Side-chain replacements in a minibinder for a Dehalobacter LpdD-like protein

The target is the LpdD-like chaperone-like domain-containing protein from Dehalobacter.

Target sequence: MNIDIGQDKLALSYDISIIGHDIVIIVTGGKQHIGSIAVGNCGTVTQYTVEGHRDDALAEPLAQEVSKLFNCICLVSAGFHQDNLAKEEIEIVLQNHRQGIRKVVAYLKENYAKRTDSKTN

Starting binder: NNVDIRSDSALLEALAATLERYKETGDYATGRRELESYLREARALGSRDYVKVIEFVMMFLDERNARRQAQ

Co-folded model of the target and the binder:
């Protein structure tokens, strides 16, 4: 499942996969690269960083919230790279990400429960 | 030989363990070998979702190792 938030160079894309009881989310924006991986486990997050800046700010909050809400393991891979962003543009990306988290959670509330219900006997 | 990595959160737990071990030890060779084994198994099972996530974790490990060696 793919969700897009924002426009042009400030856009973020969320690719969501439900794998058994676990969730994988890949967040990309700008020039695609691998910047950070966050593993949430029922709200406890461990993060692994290559570059350490905006990628950290994208991966950790998403992995924390999803893994806590659904009592699962959630792996988030985040990579955002855009040259020459002003501070105001960085804040727009973070606002887009907050909206993206809400949209991802809304999608999962509708679709994760259906998956777990269908596995009951 | 058949490991059901999809039904018990086993894959994500295994990937997390590989990442944690690499973070603590810097042992790229061991981490890479573990990921390659998981990738072969996921491909044999035909699981596109598992292949995708393992490939991203492998790319992360490769990128981190490459940057360390370039410094």
């Amino acid at each position: 499942m793919n969700i897009d938030i924002g426009q042009d160079k400030l856009a973020l894309s969320y690719d969501i996969s439900i794998i058994g009881h676990d969730i994988v989310i890949i967040v990309t924006g700008g020039k695609q690269h691998i910047g950070s991986i966050a593993v949430g486990n029922c709200g406890t997050v461990t993060q692994y960083t290559v570059e350490g800046h905006r990628d950290d700010a994208l991966a950790e909050p998403l992995a924390q919230e999803v893994s806590k809400l659904f009592n699962c393991i959630c792996l988030v891979s985040a990579g955002f790279h855009q040259d020459n962003l002003a501070k105001e543009e960085i804040e727009i990306v973070l606002q887009n990400h907050r909206q993206g988290i809400r949209k991802v959670v809304a999608y999962l509330k509708e679709n994760y429960a259906k998956r777990t219900d269908s596995k009951t006997n | 030989n058949n490991v059901d990595i999809r039904s018990d959160s086993a894959l994500l737990e295994a990937l997390a363990a590989t990442l944690e071990r690499y973070k603590e030890t810097g042992d790229y060779a061991t981490g890479r070998r573990e990921l390659e084994s998981y990738l072969r198994e996921a491909r044999a099972l035909g699981s596109r979702d598992y292949v995708k996530v393992i490939e991203f974790v492998m790319m992360f490990l490769d990128e981190r190792n490459a940057r360390r060696q370039a410094q």

Every verdict on binding here is computed from the interface of a predicted structure, and nothing is measured.

The first design makes the replacement K23I in helix 1 of the starting binder, and the modelled interface deteriorates. In the parent, Lys23 rests against target Tyr48, whereas the Ile23 binder cannot be placed with confidence. Lysine's long, flexible chain probably reaches the ring in a way that a shorter, branched one cannot. Lys23 stays.

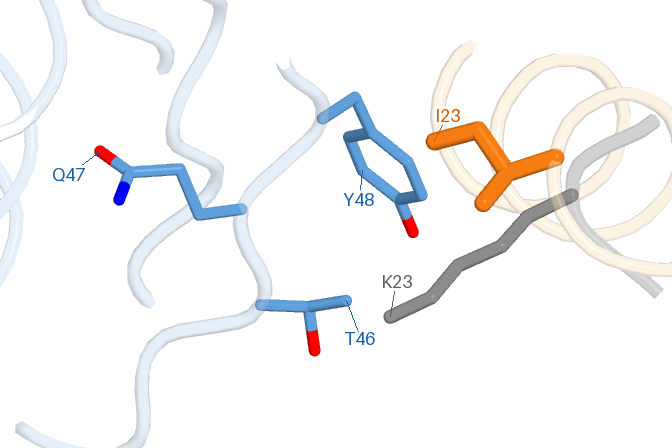
K23I laid onto the parent's pose, with the old side chain in gray, the new one in orange and target Thr46, Gln47 and Tyr48 in blue. Each close-up shows one of several predicted models, with close polar atoms joined by dashes; the text follows the consensus of the predictions, so the two can differ.

With D8S, also in helix 1, the modelled interface improves greatly. Binder Asp8 has no consistent partner on the target. Ser8 hydrogen-bonds to target Asp22 and to the backbone of Ile19 and His21, and fits closely against Ile19 and Asp22. The backbone of binder Ser9 also gains a hydrogen bond to target Asp22. A small, neutral hydroxyl likely suits this loop, where a carboxylate would face another negative charge. This design becomes the parent.

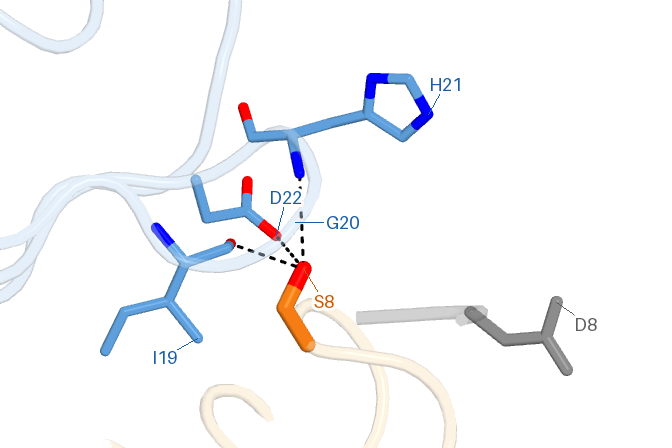
D8S, with the old binder laid onto the new pose, beside target Ile19, Gly20, His21 and Asp22.

The modelled interface deteriorates with E20Q in helix 1. Both Glu20 and Gln20 lie against target Tyr48 and hydrogen-bond to it, so the contacts do not explain the difference. A charged carboxylate may be the better acceptor for a tyrosine hydroxyl. The parent keeps Glu20.

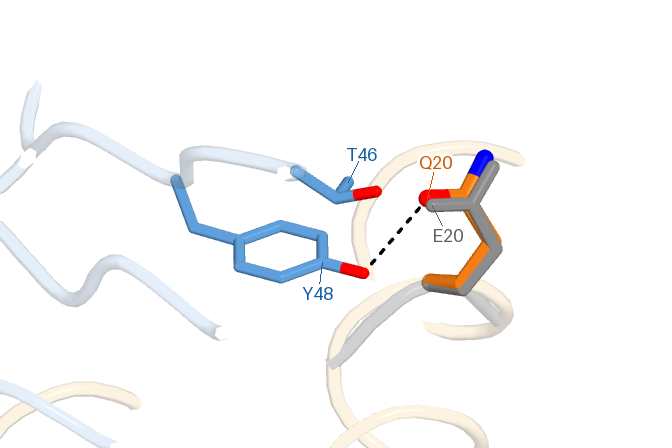
E20Q shown with target Thr46 and Tyr48.

Next comes S8N, and the modelled interface deteriorates sharply. The parent's Ser8 hydrogen-bonds to the target stretch from Ile19 to Asp22, while asparagine leaves the binding arrangement uncertain. An amide can form hydrogen bonds too, so its extra size or different geometry is the likelier problem. Ser8 is retained.

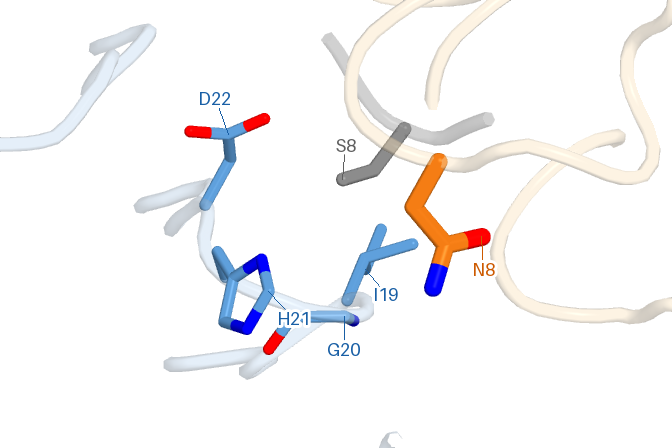
S8N beside target Ile19, Gly20, His21 and Asp22.

R64V, in helix 3, leaves the modelled interface about the same. Binder Arg64 touches target Val50, and Val64 does likewise, which suggests that this contact needs neither arginine's length nor its charge. The replacement is not carried forward.

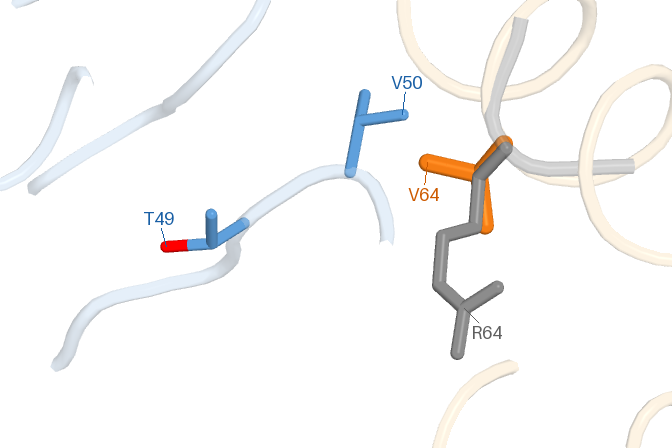
R64V with target Thr49 and Val50.

At the binder's C-terminus, Q71Y makes the modelled interface deteriorate markedly. Gln71 hydrogen-bonds to target Glu51, but Tyr71 finds no lasting contact. A new hydrogen bond between binder Lys52 and target Ser17 does not make up the difference. The flexible amide may tether the end of the binder in a way the bulky ring cannot, and Gln71 stays.

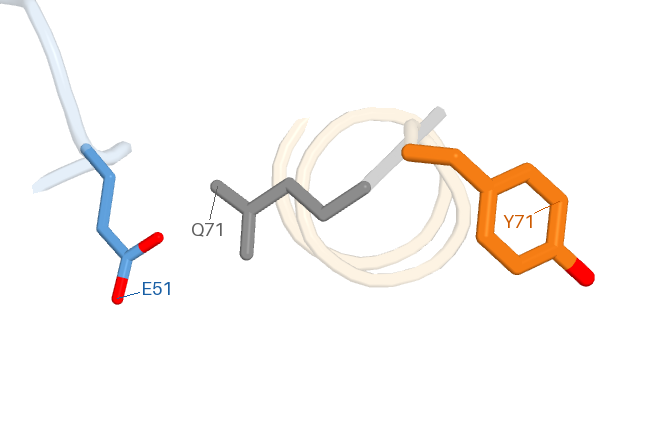
Q71Y shown with target Glu51.

The design with M59V in helix 3 shows a large deterioration of the modelled interface. Met59 and Val59 both contact target Ile34, so no lost partner accounts for it. Methionine may mould itself around the isoleucine more fully, and valine is generally less comfortable in a helix. The parent is unchanged.

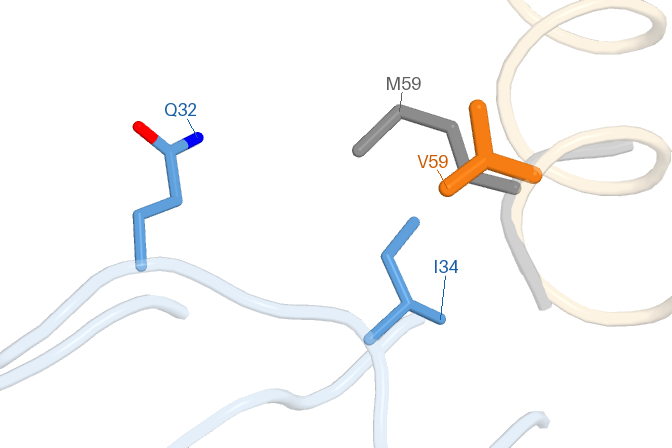
M59V near target Gln32 and Ile34.

Back in helix 1, S8Q causes the modelled interface to deteriorate steeply. In place of serine's hydrogen bonds to target Ile19, His21 and Asp22, there is no reliably predicted complex. As with asparagine, being polar is apparently not enough if the side chain is too long to tuck against the loop. Ser8 remains.

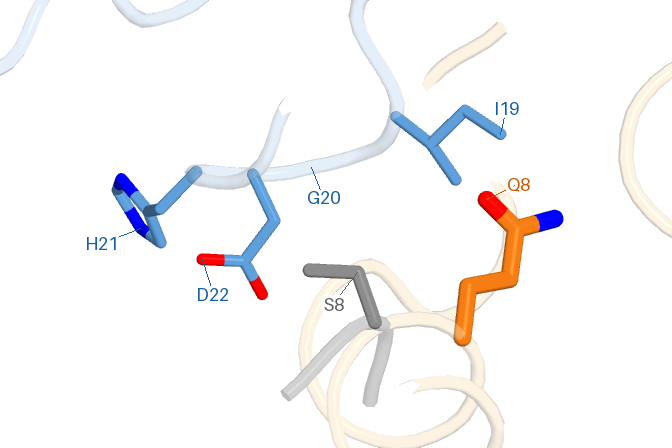
S8Q alongside target Ile19, Gly20, His21 and Asp22.

When helix 1 takes the replacement L19I, the modelled interface deteriorates severely. Binder Leu19 nestles against target Ile37 and Tyr48, and with isoleucine the binder's placement becomes doubtful. The two side chains are equal in size and similarly hydrophobic, which points to shape, since branching next to the backbone may spoil the fit. Leucine is kept.

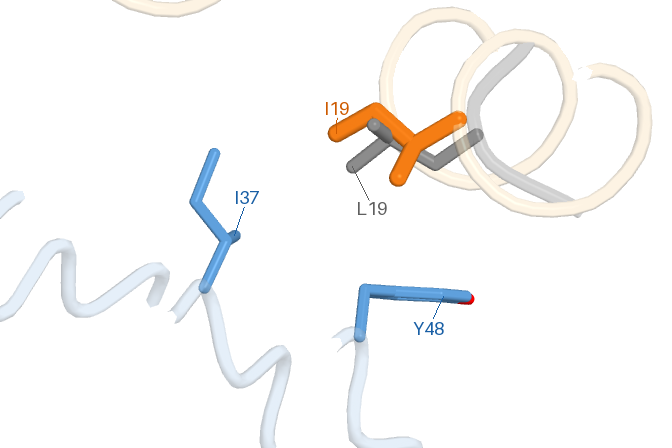
L19I with target Ile37 and Tyr48.

R64A in helix 3 improves the modelled interface. Arg64 leans on target Val50, while Ala64 only grazes it, so added contact is not the reason. Since valine made no real difference here, removing the charge is unlikely to be the whole explanation either. Alanine's small size and strong helix preference may let its neighbours settle better. This design, carrying D8S and R64A, is the new parent.

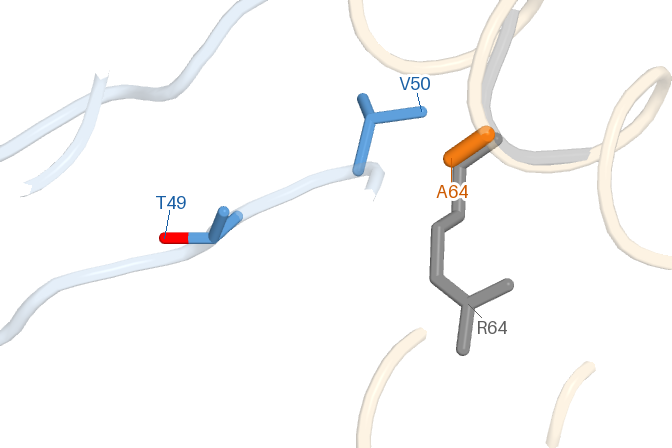
R64A beside target Thr49 and Val50.

On that parent, S8I brings a large deterioration in the modelled interface. Ser8 here hydrogen-bonds to target Asp22 and the backbone of target Ile19, whereas the Ile8 design has no dependable docking position. Isoleucine adds bulk and removes the hydroxyl, so the result is consistent with a tight polar site. Serine is kept.

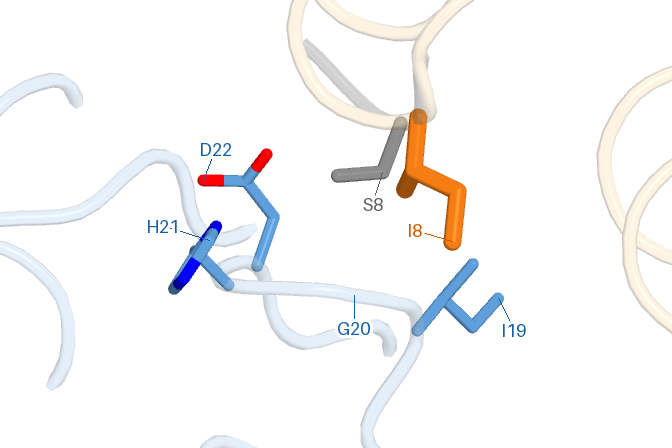
S8I next to target Ile19, Gly20, His21 and Asp22.

The modelled interface deteriorates greatly with V57E in helix 3. Binder Val57 makes a hydrophobic contact with target Ile37, and the glutamate version yields no trustworthy arrangement of the two proteins. Burying a charge against that nonpolar side chain is probably too costly. Val57 stays.

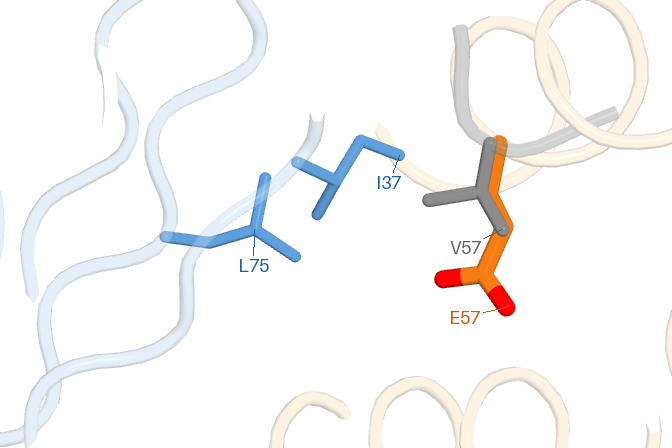
V57E with target Ile37 and Leu75.

Another design puts D49L near the start of helix 3, and the modelled interface deteriorates heavily. Binder Asp49 sits against target Ile19. Leucine might seem a natural partner for an isoleucine, yet the prediction no longer settles on a binding mode. Perhaps the position lacks room for it or prefers a polar group. The parent retains Asp49.

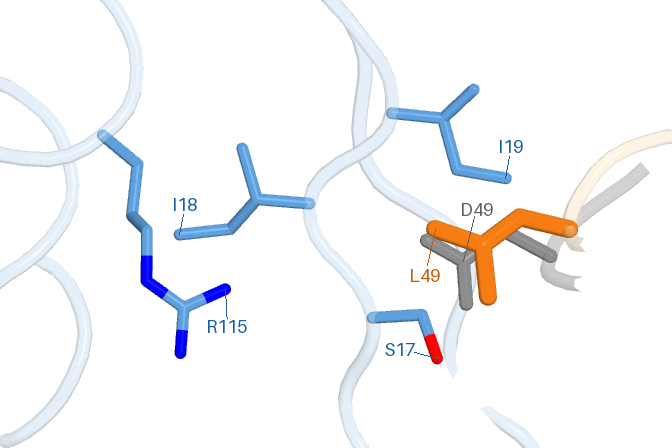
D49L shown with target Ser17, Ile18, Ile19 and Arg115.

With R67K, toward the other end of helix 3, the modelled interface holds roughly steady. Arg67 contacts target Val50 and hydrogen-bonds to target His53. Lys67 keeps the Val50 contact and lies against target Glu51, without that hydrogen bond. Either long, positive side chain seems acceptable beside this loop, and Arg67 is left in place.

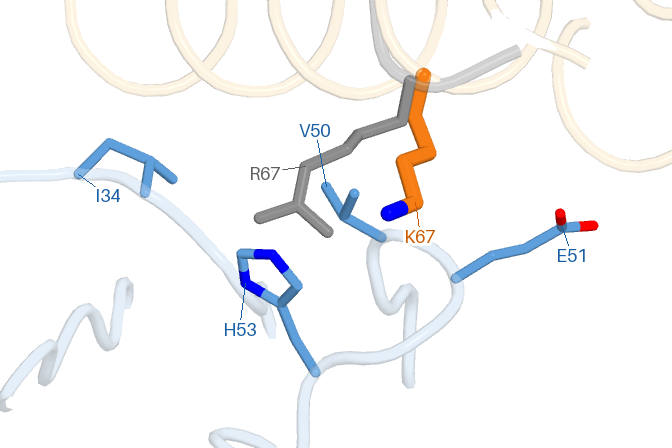
R67K among target Ile34, Val50, Glu51 and His53.

The replacement F56Q, in the middle of helix 3, improves the modelled interface. Phe56 rests on target Ile26. Gln56 preserves that contact and adds a hydrogen bond to target Ser77. Glutamine plausibly suits this mixed surface because its methylenes can cover the isoleucine while its amide reaches the hydroxyl. F56Q joins D8S and R64A in the parent.

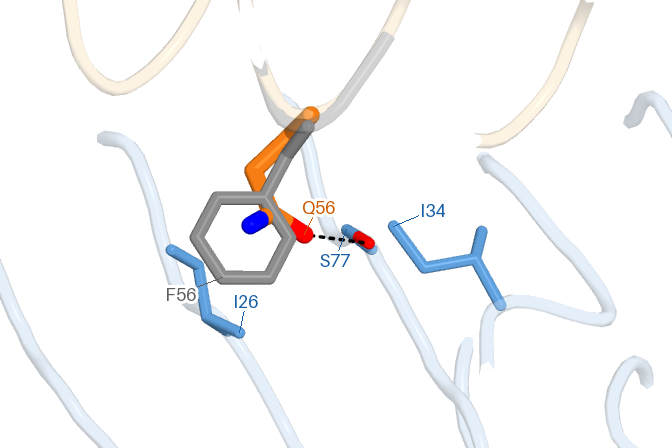
F56Q with target Ile26, Ile34 and Ser77.

D49T leaves the modelled interface essentially unchanged. Thr49 touches target Ile19 just as Asp49 does, and binder Leu12 picks up a contact with the same residue. Taken with the leucine result, this suggests that a short polar side chain serves here, with or without a charge. Asp49 stays in the parent.

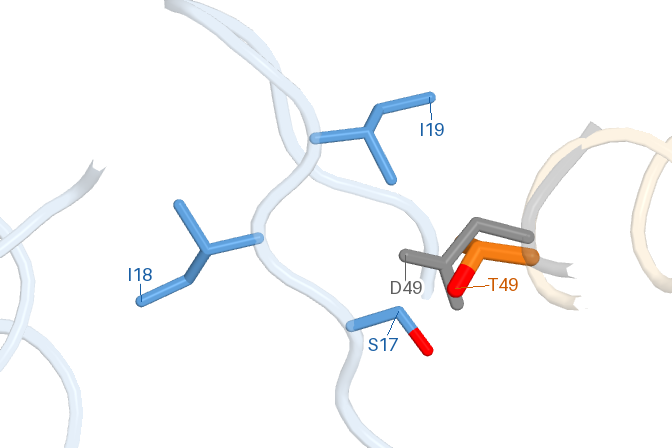
D49T beside target Ser17, Ile18 and Ile19.

With F60D in helix 3, the modelled interface deteriorates drastically. Binder Phe60 spreads across target Ile34, Gly35, Ser36, Ile37, Tyr48, Thr49 and Val50, while the Asp60 design cannot be positioned reliably. A short, charged side chain presumably leaves this largely nonpolar patch unfilled and is costly to strip of water. Phe60 is kept.

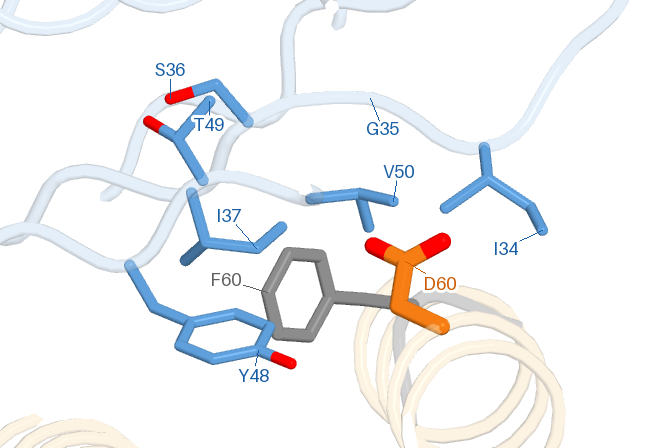
F60D with target Ile34, Gly35, Ser36, Ile37, Tyr48, Thr49 and Val50.

The best design of the series carries D8S, F56Q and R64A. Its modelled interface is confidently predicted and greatly improved over that of the starting binder.

Final binder: NNVDIRSSSALLEALAATLERYKETGDYATGRRELESYLREARALGSRDYVKVIEQVMMFLDEANARRQAQ

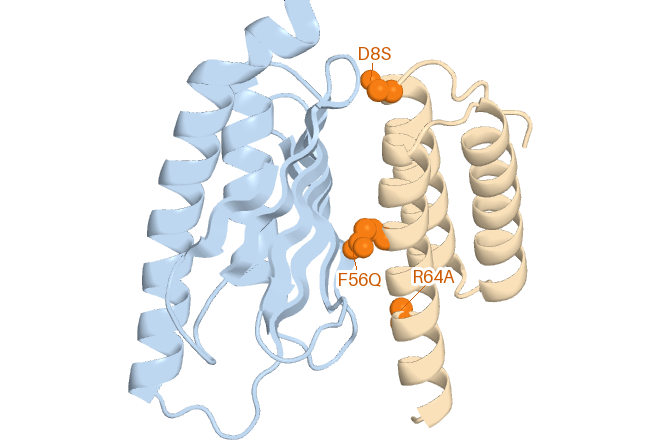
The whole final complex, with the target in pale blue, the binder in pale orange and the side chains from D8S, F56Q and R64A as orange spheres.

For this target, the predictions favor two helices laid across the strands, with a hydrophobic centre and polar contacts around it. The centre calls for a large nonpolar side chain like Phe60 over target Ile34 to Ile37 and Tyr48 to Val50, supported by binder Leu19 against target Ile37 and Tyr48, Val57 against target Ile37, and Met59 against target Ile34. Binder Leu12 and Val53 extend this surface onto target Leu75, though no replacement tests them.

Among the polar positions, the clearest predicted preference is serine at binder position 8, hydrogen-bonded to target Asp22 and the nearby backbone. The models also favor binder Gln56 reaching target Ser77, binder Glu20 and Lys23 at target Tyr48, and alanine at binder position 64. Glutamine is preferred to tyrosine at position 71, although it has no steady contact in the final complex. There is some freedom at binder position 49, which takes aspartate or threonine, and at 67, which takes arginine or lysine.

In the binder, the predictions argue against side chains larger than serine at 8, acidic residues at 57 or 60, and leucine at 49. They also disfavor the beta-branched replacements tried at 19, 23 and 59, where reach and shape appear to matter beyond hydrophobicity alone.